# Antibody Fv variants against a NusA N-terminal domain-containing protein

The target was a NusA N-terminal domain-containing protein from the Terrabacteria group.

Target sequence: MDIDLSILRMLGREKEIKFEVLVEAIEQALLNAYLKTPGAYDQARAVVDRKTGHVVVWATEFDNDDNAIGEFEDT

Starting Fv, numbered sequentially along each chain: VH: EVQLVESGGGLVQPGGSLRLSCAASGFTISDYYMHWVRQAPGKGLEWVASIDDDGSYTYYADSVKGRFTISADTSKNTAYLQMNSLRAEDTAVYYCARQDPDGYGYRSGRDIYWGQGTLVTVSS VL: DIQMTQSPSSLSASVGDRVTITCRASQSTSKPVAWYQQKPGKAPKLLIYSTYFLQSGVPSRFSGSRSGTDFTLTISSLQPEDFATYYCQQESVAFWTFGQGTKVEIK

Co-folded model of the target and the binder:
Amino acid sequence: MDIDLSILRMLGREKEIKFEVLVEAIEQALLNAYLKTPGAYDQARAVVDRKTGHVVVWATEFDNDDNAIGEFEDT
Amino acid sequence: EVQLVESGGGLVQPGGSLRLSCAASGFTISDYYMHWVRQAPGKGLEWVASIDDDGSYTYYADSVKGRFTISADTSKNTAYLQMNSLRAEDTAVYYCARQDPDGYGYRSGRDIYWGQGTLVTVSS
Amino acid sequence: DIQMTQSPSSLSASVGDRVTITCRASQSTSKPVAWYQQKPGKAPKLLIYSTYFLQSGVPSRFSGSRSGTDFTLTISSLQPEDFATYYCQQESVAFWTFGQGTKVEIK
């Protein structure tokens, strides 16, 4: 899923809202929606690329001792 | 090699102005968000201002809004903090920092780099 | 508009102790947390990025974790060089929010 950044910047100008405020609100909304899906990983974050509008959900991988060992993209 | 070098700190009277510079080398500032963070003597870290990678948006802490202006000059690869109407409570070490705008994506796992700071003293 | 409330404001511990420092976000957030160490007269040093991950060159006794709105830095076995002030920071591309700091003193 890609966010149209040109539309987002235009909306920010029309409503006098800083671009990063809008992007962070979208990231939070996307994370909330992701966490409701079947099989969602509970330690995740949603990231919108500020250059391309590409959306990624990063899930955290843990070892058997509960140490975080990396992140992976979850569709 | 990445470097950030702050300069322009010094002694200034209340109500005065200073411009801080953050000269970058080893990377292009137009690829990063740039930040200013300050620390008053014996106190904690306080975020001051940010500028996005293309200079379209600036963001300020309430404590400095209307008095400070962050800017960037890509031809000099330098970020600036213009500080006007200075007050005693603005006395601090001022650090600049860069941050990757996507929040992730570094192979090394780093997404921030800090300068060593420049001291601003606002005193009669 | 997220605030980071860091606790405790200071602590004293012995070498070898397990030390835990907590930051609470004022509301649910998608933003990860960084942890910094700062020694007197020095710039802050990044320890943990993205809530969990050690920055290169940071000893493995440091770890980061999260439970809901609570973010935790743990030092599994405190060393003499760990005398410092520690800050959490909400990672964002614009609106950085620091906790007020935790001073760790070695007994």

All structures and binding effects described here are computed predictions that only experiments could confirm.

## The light-chain loops and CDR-H3

Light-chain P32V was predicted to destabilize the complex. Pro32 had rested against the target's Arg45, which valine only grazed, and light-chain Val93 lost contact with the target's Arg50. The proline ring may have held the loop in a better position for packing.

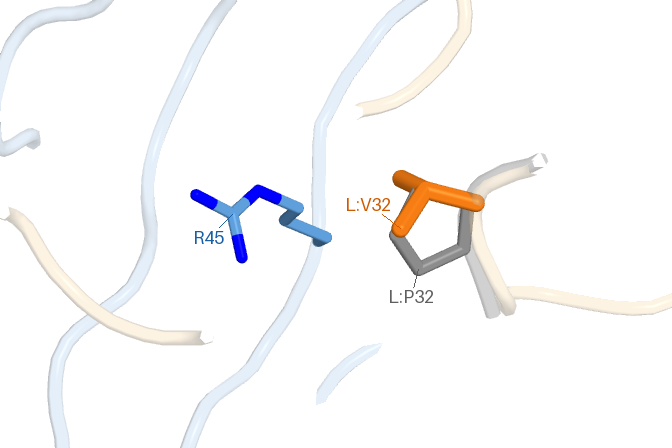
Light-chain P32V beside target Arg45, with the old side chain in gray, the new one in orange and the target in blue. These views use one predicted model apiece and draw its polar contacts as dashes; only those that persist from model to model count as bonds in the text.

Heavy-chain D102G+Y104T+Y106G with light-chain F53R was predicted to stabilize the complex and became the parent. Gly102 removed a negative charge near the target's Asp49. Where Tyr104 had lain against target Val47, threonine contacted His54 and Val56 and hydrogen-bonded through its backbone to Trp58. Gly106 made only slight contact, and light-chain Arg53 gave up the phenylalanine's packing against target Ala68, Gly70 and Glu71. Less repulsion and a closer fit of CDR-H3 were plausible causes, although no replacement was isolated.

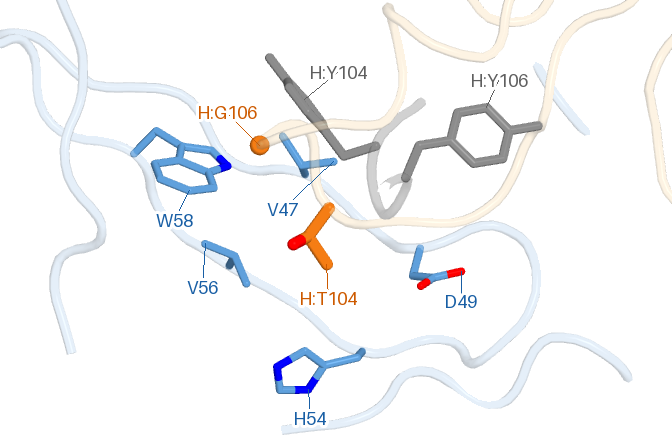
Heavy-chain Y104T+Y106G near target Val47, Asp49, His54, Val56 and Trp58, with the old binder laid onto the new pose.

## The heavy-chain loops around target Arg9, Asp49 and Lys51

A large destabilization was predicted for heavy-chain D31N+D52S+P101I. Asn31 kept the backbone hydrogen bond to target Lys51, and Ile101 contacted both Arg50 and Lys51. Ser52, however, could not maintain the aspartate's salt bridge to target Arg9, and heavy-chain Tyr33 lost its hold on target Glu20. These losses may have outweighed the added packing.

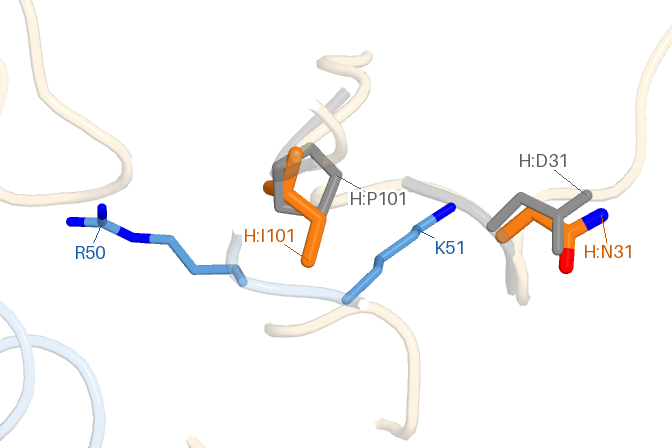
Heavy-chain D31N+P101I beside target Arg50 and Lys51.

Heavy-chain G103Y left predicted stability essentially unchanged and was not retained. The glycine's backbone hydrogen bond to target Asp49 disappeared, and the tyrosine made little contact. New interactions elsewhere, including a backbone hydrogen bond between heavy-chain Pro101 and target Arg50, may have compensated.

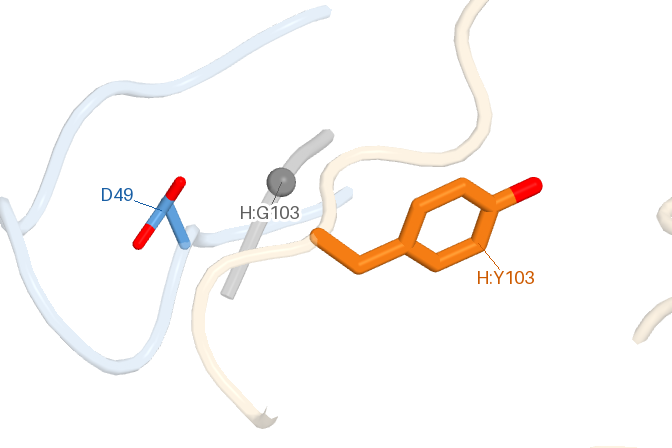
Heavy-chain G103Y beside target Asp49.

Heavy-chain T58I+P101Q+G102S was predicted to destabilize the complex severely. In the parent, Thr58 bonded through its backbone to target Lys18, Pro101 lay against Lys51, and Gly102 skirted Asp49 to Lys51. The variant could not be placed reliably on the target, so its contacts offered no explanation.

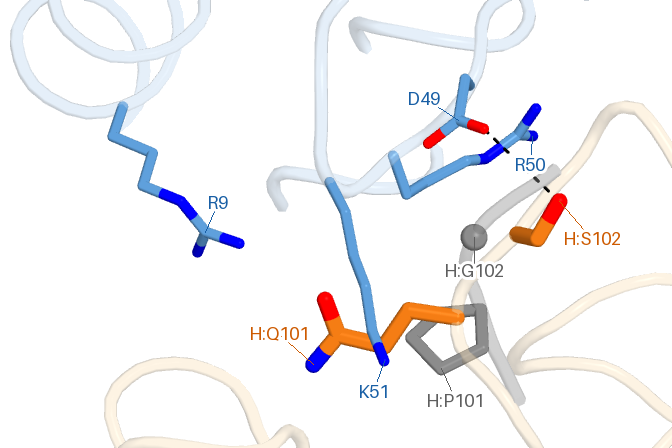
Heavy-chain P101Q+G102S, shown with target Arg9, Asp49, Arg50 and Lys51.

On its own, heavy-chain G102W was predicted to destabilize the complex. Tryptophan made fuller contact with target Asp49 than glycine had, but heavy-chain Gly103 lost its hydrogen bond to that residue and Thr104 lost contact with target Val56. The bulky ring probably displaced its neighbors, a cost that new salt bridges from CDR-H2 to target Arg9 did not offset.

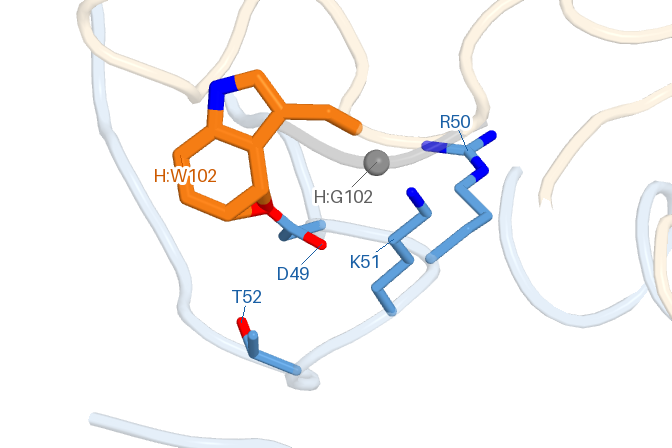
Heavy-chain G102W near target Asp49, Arg50, Lys51 and Thr52.

## Around target Lys18 and Glu20

Predicted stability was about the same with light-chain V93I, and the parent was kept. Isoleucine lay against target Glu20 and Arg50 just as valine had, suggesting that the extra methylene was tolerated but added nothing.

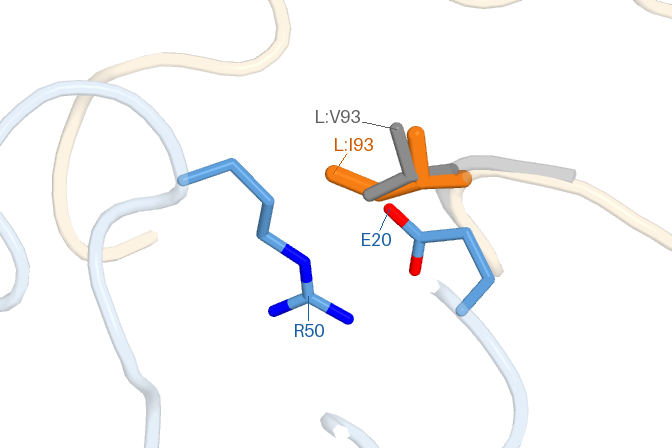
Light-chain V93I beside target Glu20 and Arg50.

For heavy-chain Y59S+G102F+G103S, the prediction was a much less stable complex. Tyr59 had covered target Lys18 and Glu20 and hydrogen-bonded to the Glu20 backbone, whereas serine scarcely reached Lys18. Phe102 contacted target Asp49 and Lys51, but Ser103 lost the bond to Asp49, and heavy-chain Thr104 came away from target Val56 and Trp58. Both the missing tyrosine and a crowded CDR-H3 could have contributed.

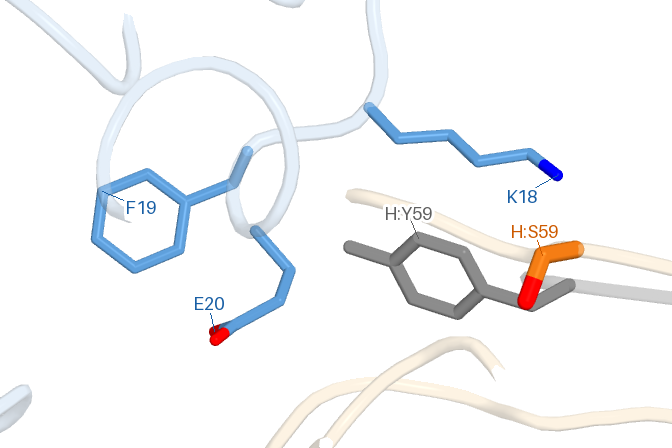
Heavy-chain Y59S near target Lys18, Phe19 and Glu20.

Heavy-chain Y57I+T58W+G106D with light-chain Y52Q was predicted to destabilize the complex strongly. Heavy-chain Tyr57 had bonded to the backbone of target Arg9 and rested on Lys18 and Phe19, while light-chain Tyr52 had covered target Ala68 to Glu71. Losing these broad aromatic surfaces was a possible cause, but the variant's binding geometry was too uncertain to tell.

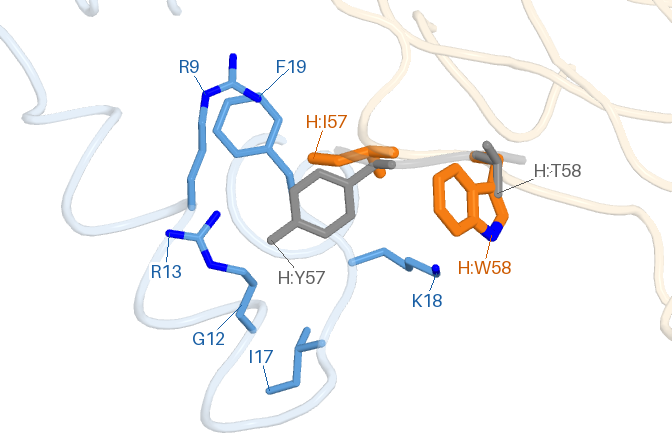
Heavy-chain Y57I+T58W near target Arg9, Gly12, Arg13, Ile17, Lys18 and Phe19.

Heavy-chain S56G had no appreciable effect on predicted stability and was not carried forward. The serine's hydrogen bond to target Arg13 was lost, while heavy-chain Asp53 gained a salt bridge to target Arg9. The serine bond thus appeared replaceable.

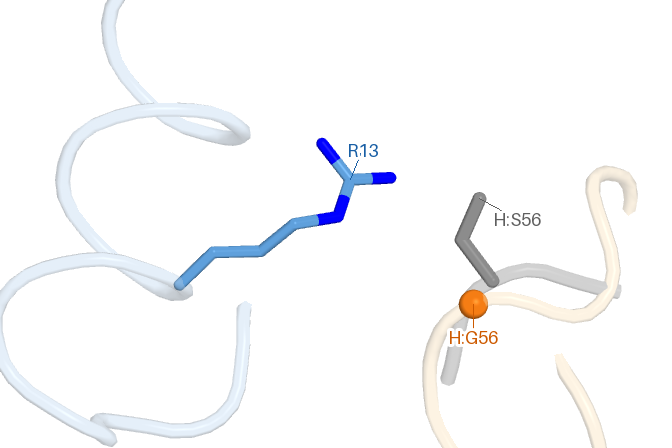
Heavy-chain S56G beside target Arg13.

## CDR-H3 and the target strands

Heavy-chain Q99F was predicted to stabilize the complex, and this variant became the parent. Neither glutamine nor phenylalanine made lasting contact with the target, although heavy-chain Thr104 gained packing against target Asp49. The effect was presumably indirect, perhaps through support of the CDR-H3 base.

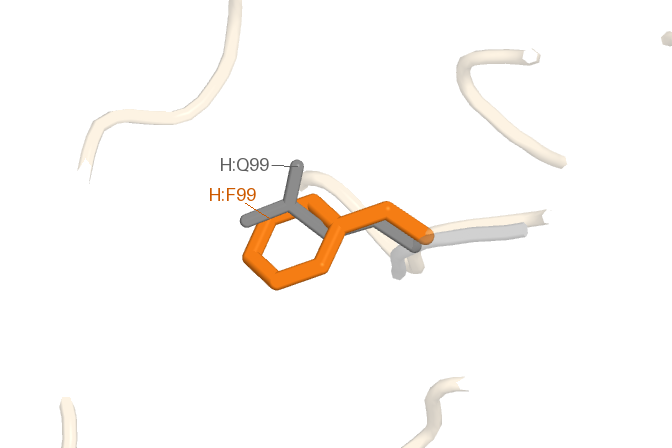
Heavy-chain Q99F, with no target residue close enough to be drawn.

Stabilization was also predicted for heavy-chain G103Y+R110Y with light-chain S92T, which was adopted as the parent. Tyr103 again gave up the bond to target Asp49, position 110 stayed clear of the target, and Thr92 lost the serine's hydrogen bond to target Glu24. The gains lay elsewhere: heavy-chain Pro101 packed and backbone-bonded with target Arg50, and Tyr57 bonded to the target's Arg9 backbone. G103Y alone had been neutral in an earlier parent, and no single replacement could be credited.

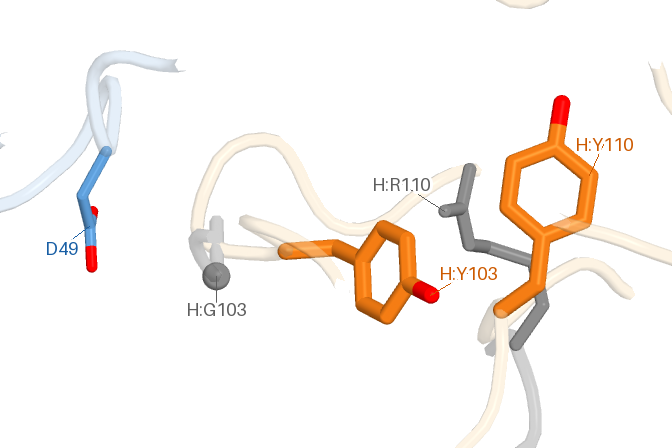
Heavy-chain G103Y+R110Y, shown with target Asp49.

Heavy-chain P101E was predicted to destabilize the complex greatly. Glutamate still touched target Arg50 but lost the proline's backbone hydrogen bond to it and the packing against Lys51. It formed no salt bridge with either basic residue, suggesting that proline's shape and rigidity mattered more than complementary charge.

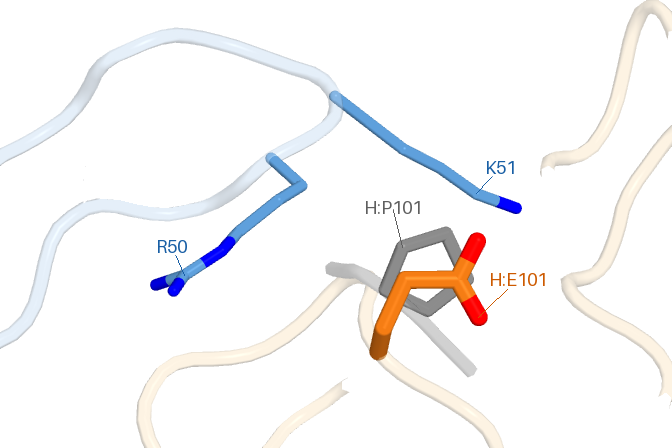
Heavy-chain P101E beside target Arg50 and Lys51.

With heavy-chain Y59E+D100S+T104P+G106N, a large loss of stability was predicted, and no dependable model of the complex emerged. The replacements removed the tyrosine next to target Glu20 and the aspartate paired with target Lys51. Proline also lacks the amide hydrogen that Thr104 may have used to bond with target Trp58. Their separate effects remained unknown.

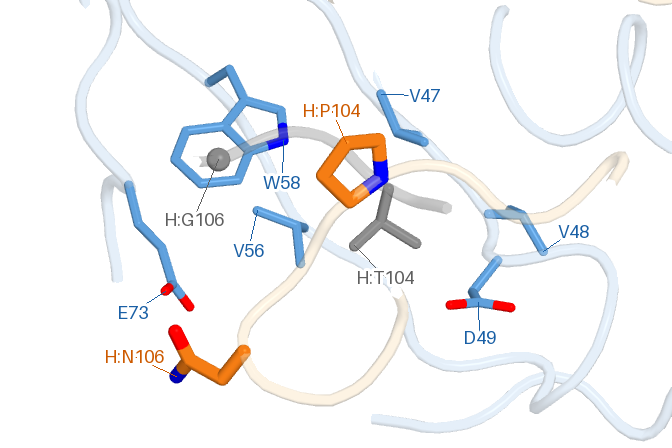
Heavy-chain T104P+G106N near target Val47, Asp49, Val56 and Trp58.

In this parent, heavy-chain G102W was predicted to destabilize the complex severely. Tryptophan pressed against target Asp49 and Lys51, but heavy-chain Asp31 and Asp100 lost their polar bonds to Lys51, and Pro101 no longer packed against target Arg50. As before, bulk at this position seemed to add contact at its neighbors' expense.

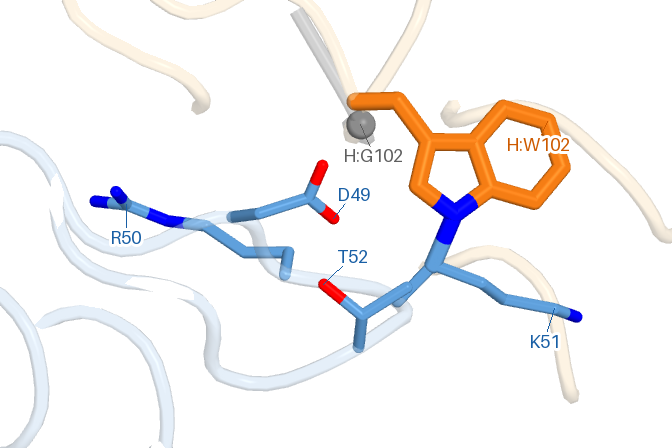
Heavy-chain G102W near target Asp49, Arg50, Lys51 and Thr52.

Heavy-chain D31N+T104Y with light-chain T92S was predicted to destabilize the complex. Asn31 kept its bond to target Lys51, Ser92 regained the hydrogen bond to Glu24, and light-chain Lys31 switched its salt bridge from target Glu27 to Glu24. Tyr104 contacted target Val47 and Arg50 but left Asp49 and Val56, and the Trp58 bond passed to heavy-chain Gly105. Threonine may have fitted these strands better, although that replacement was not isolated.

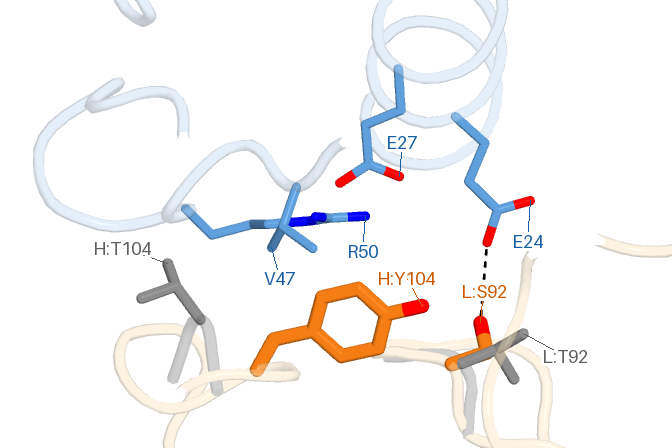
Heavy-chain T104Y and light-chain T92S with target Glu24, Glu27, Val47 and Arg50, with the old binder laid onto the new pose.

## The resulting interface

The best design carried heavy-chain Q99F+D102G+G103Y+Y104T+Y106G+R110Y and light-chain F53R+S92T. Its interface was modelled with confidence, and its complex was predicted to be far more stable than the starting one.

Final Fv: VH: EVQLVESGGGLVQPGGSLRLSCAASGFTISDYYMHWVRQAPGKGLEWVASIDDDGSYTYYADSVKGRFTISADTSKNTAYLQMNSLRAEDTAVYYCARFDPGYTGGRSGYDIYWGQGTLVTVSS VL: DIQMTQSPSSLSASVGDRVTITCRASQSTSKPVAWYQQKPGKAPKLLIYSTYRLQSGVPSRFSGSRSGTDFTLTISSLQPEDFATYYCQQETVAFWTFGQGTKVEIK

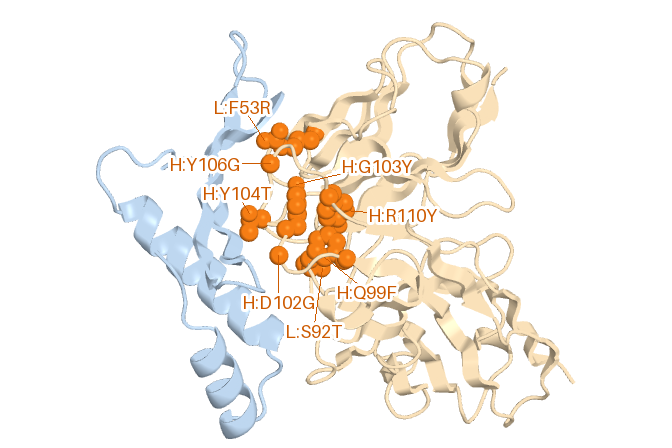
The final complex, with the target in pale blue, the binder in pale orange and the side chains that differ from the start as orange spheres.

The predictions favored a CDR-H3 that lay close along the target from Val47 to Trp58. In the heavy chain, this meant a rigid proline at 101, glycine at 102, a compact threonine at 104 and a supporting phenylalanine at 99. Single replacements backed the choices at 99, 101 and 102, whereas the evidence for 104 came from combined ones.

The favored design also paired heavy-chain Asp52 and Asp100 with target Arg9 and Lys51, and placed heavy-chain Tyr33, Tyr57 and Tyr59 over target Lys18 to Glu20. In the light chain, Pro32 met target Arg45, Lys31 paired with Glu27, Tyr52 covered Ala68 to Glu71, and either valine or isoleucine served at 93. The predictions argued against bulk at heavy-chain 102, glutamate at heavy-chain 101 and valine at light-chain 32. Less directly, they disfavored an acidic side chain near target Asp49 and removal of the CDR-H2 tyrosines or the salt-bridging aspartates.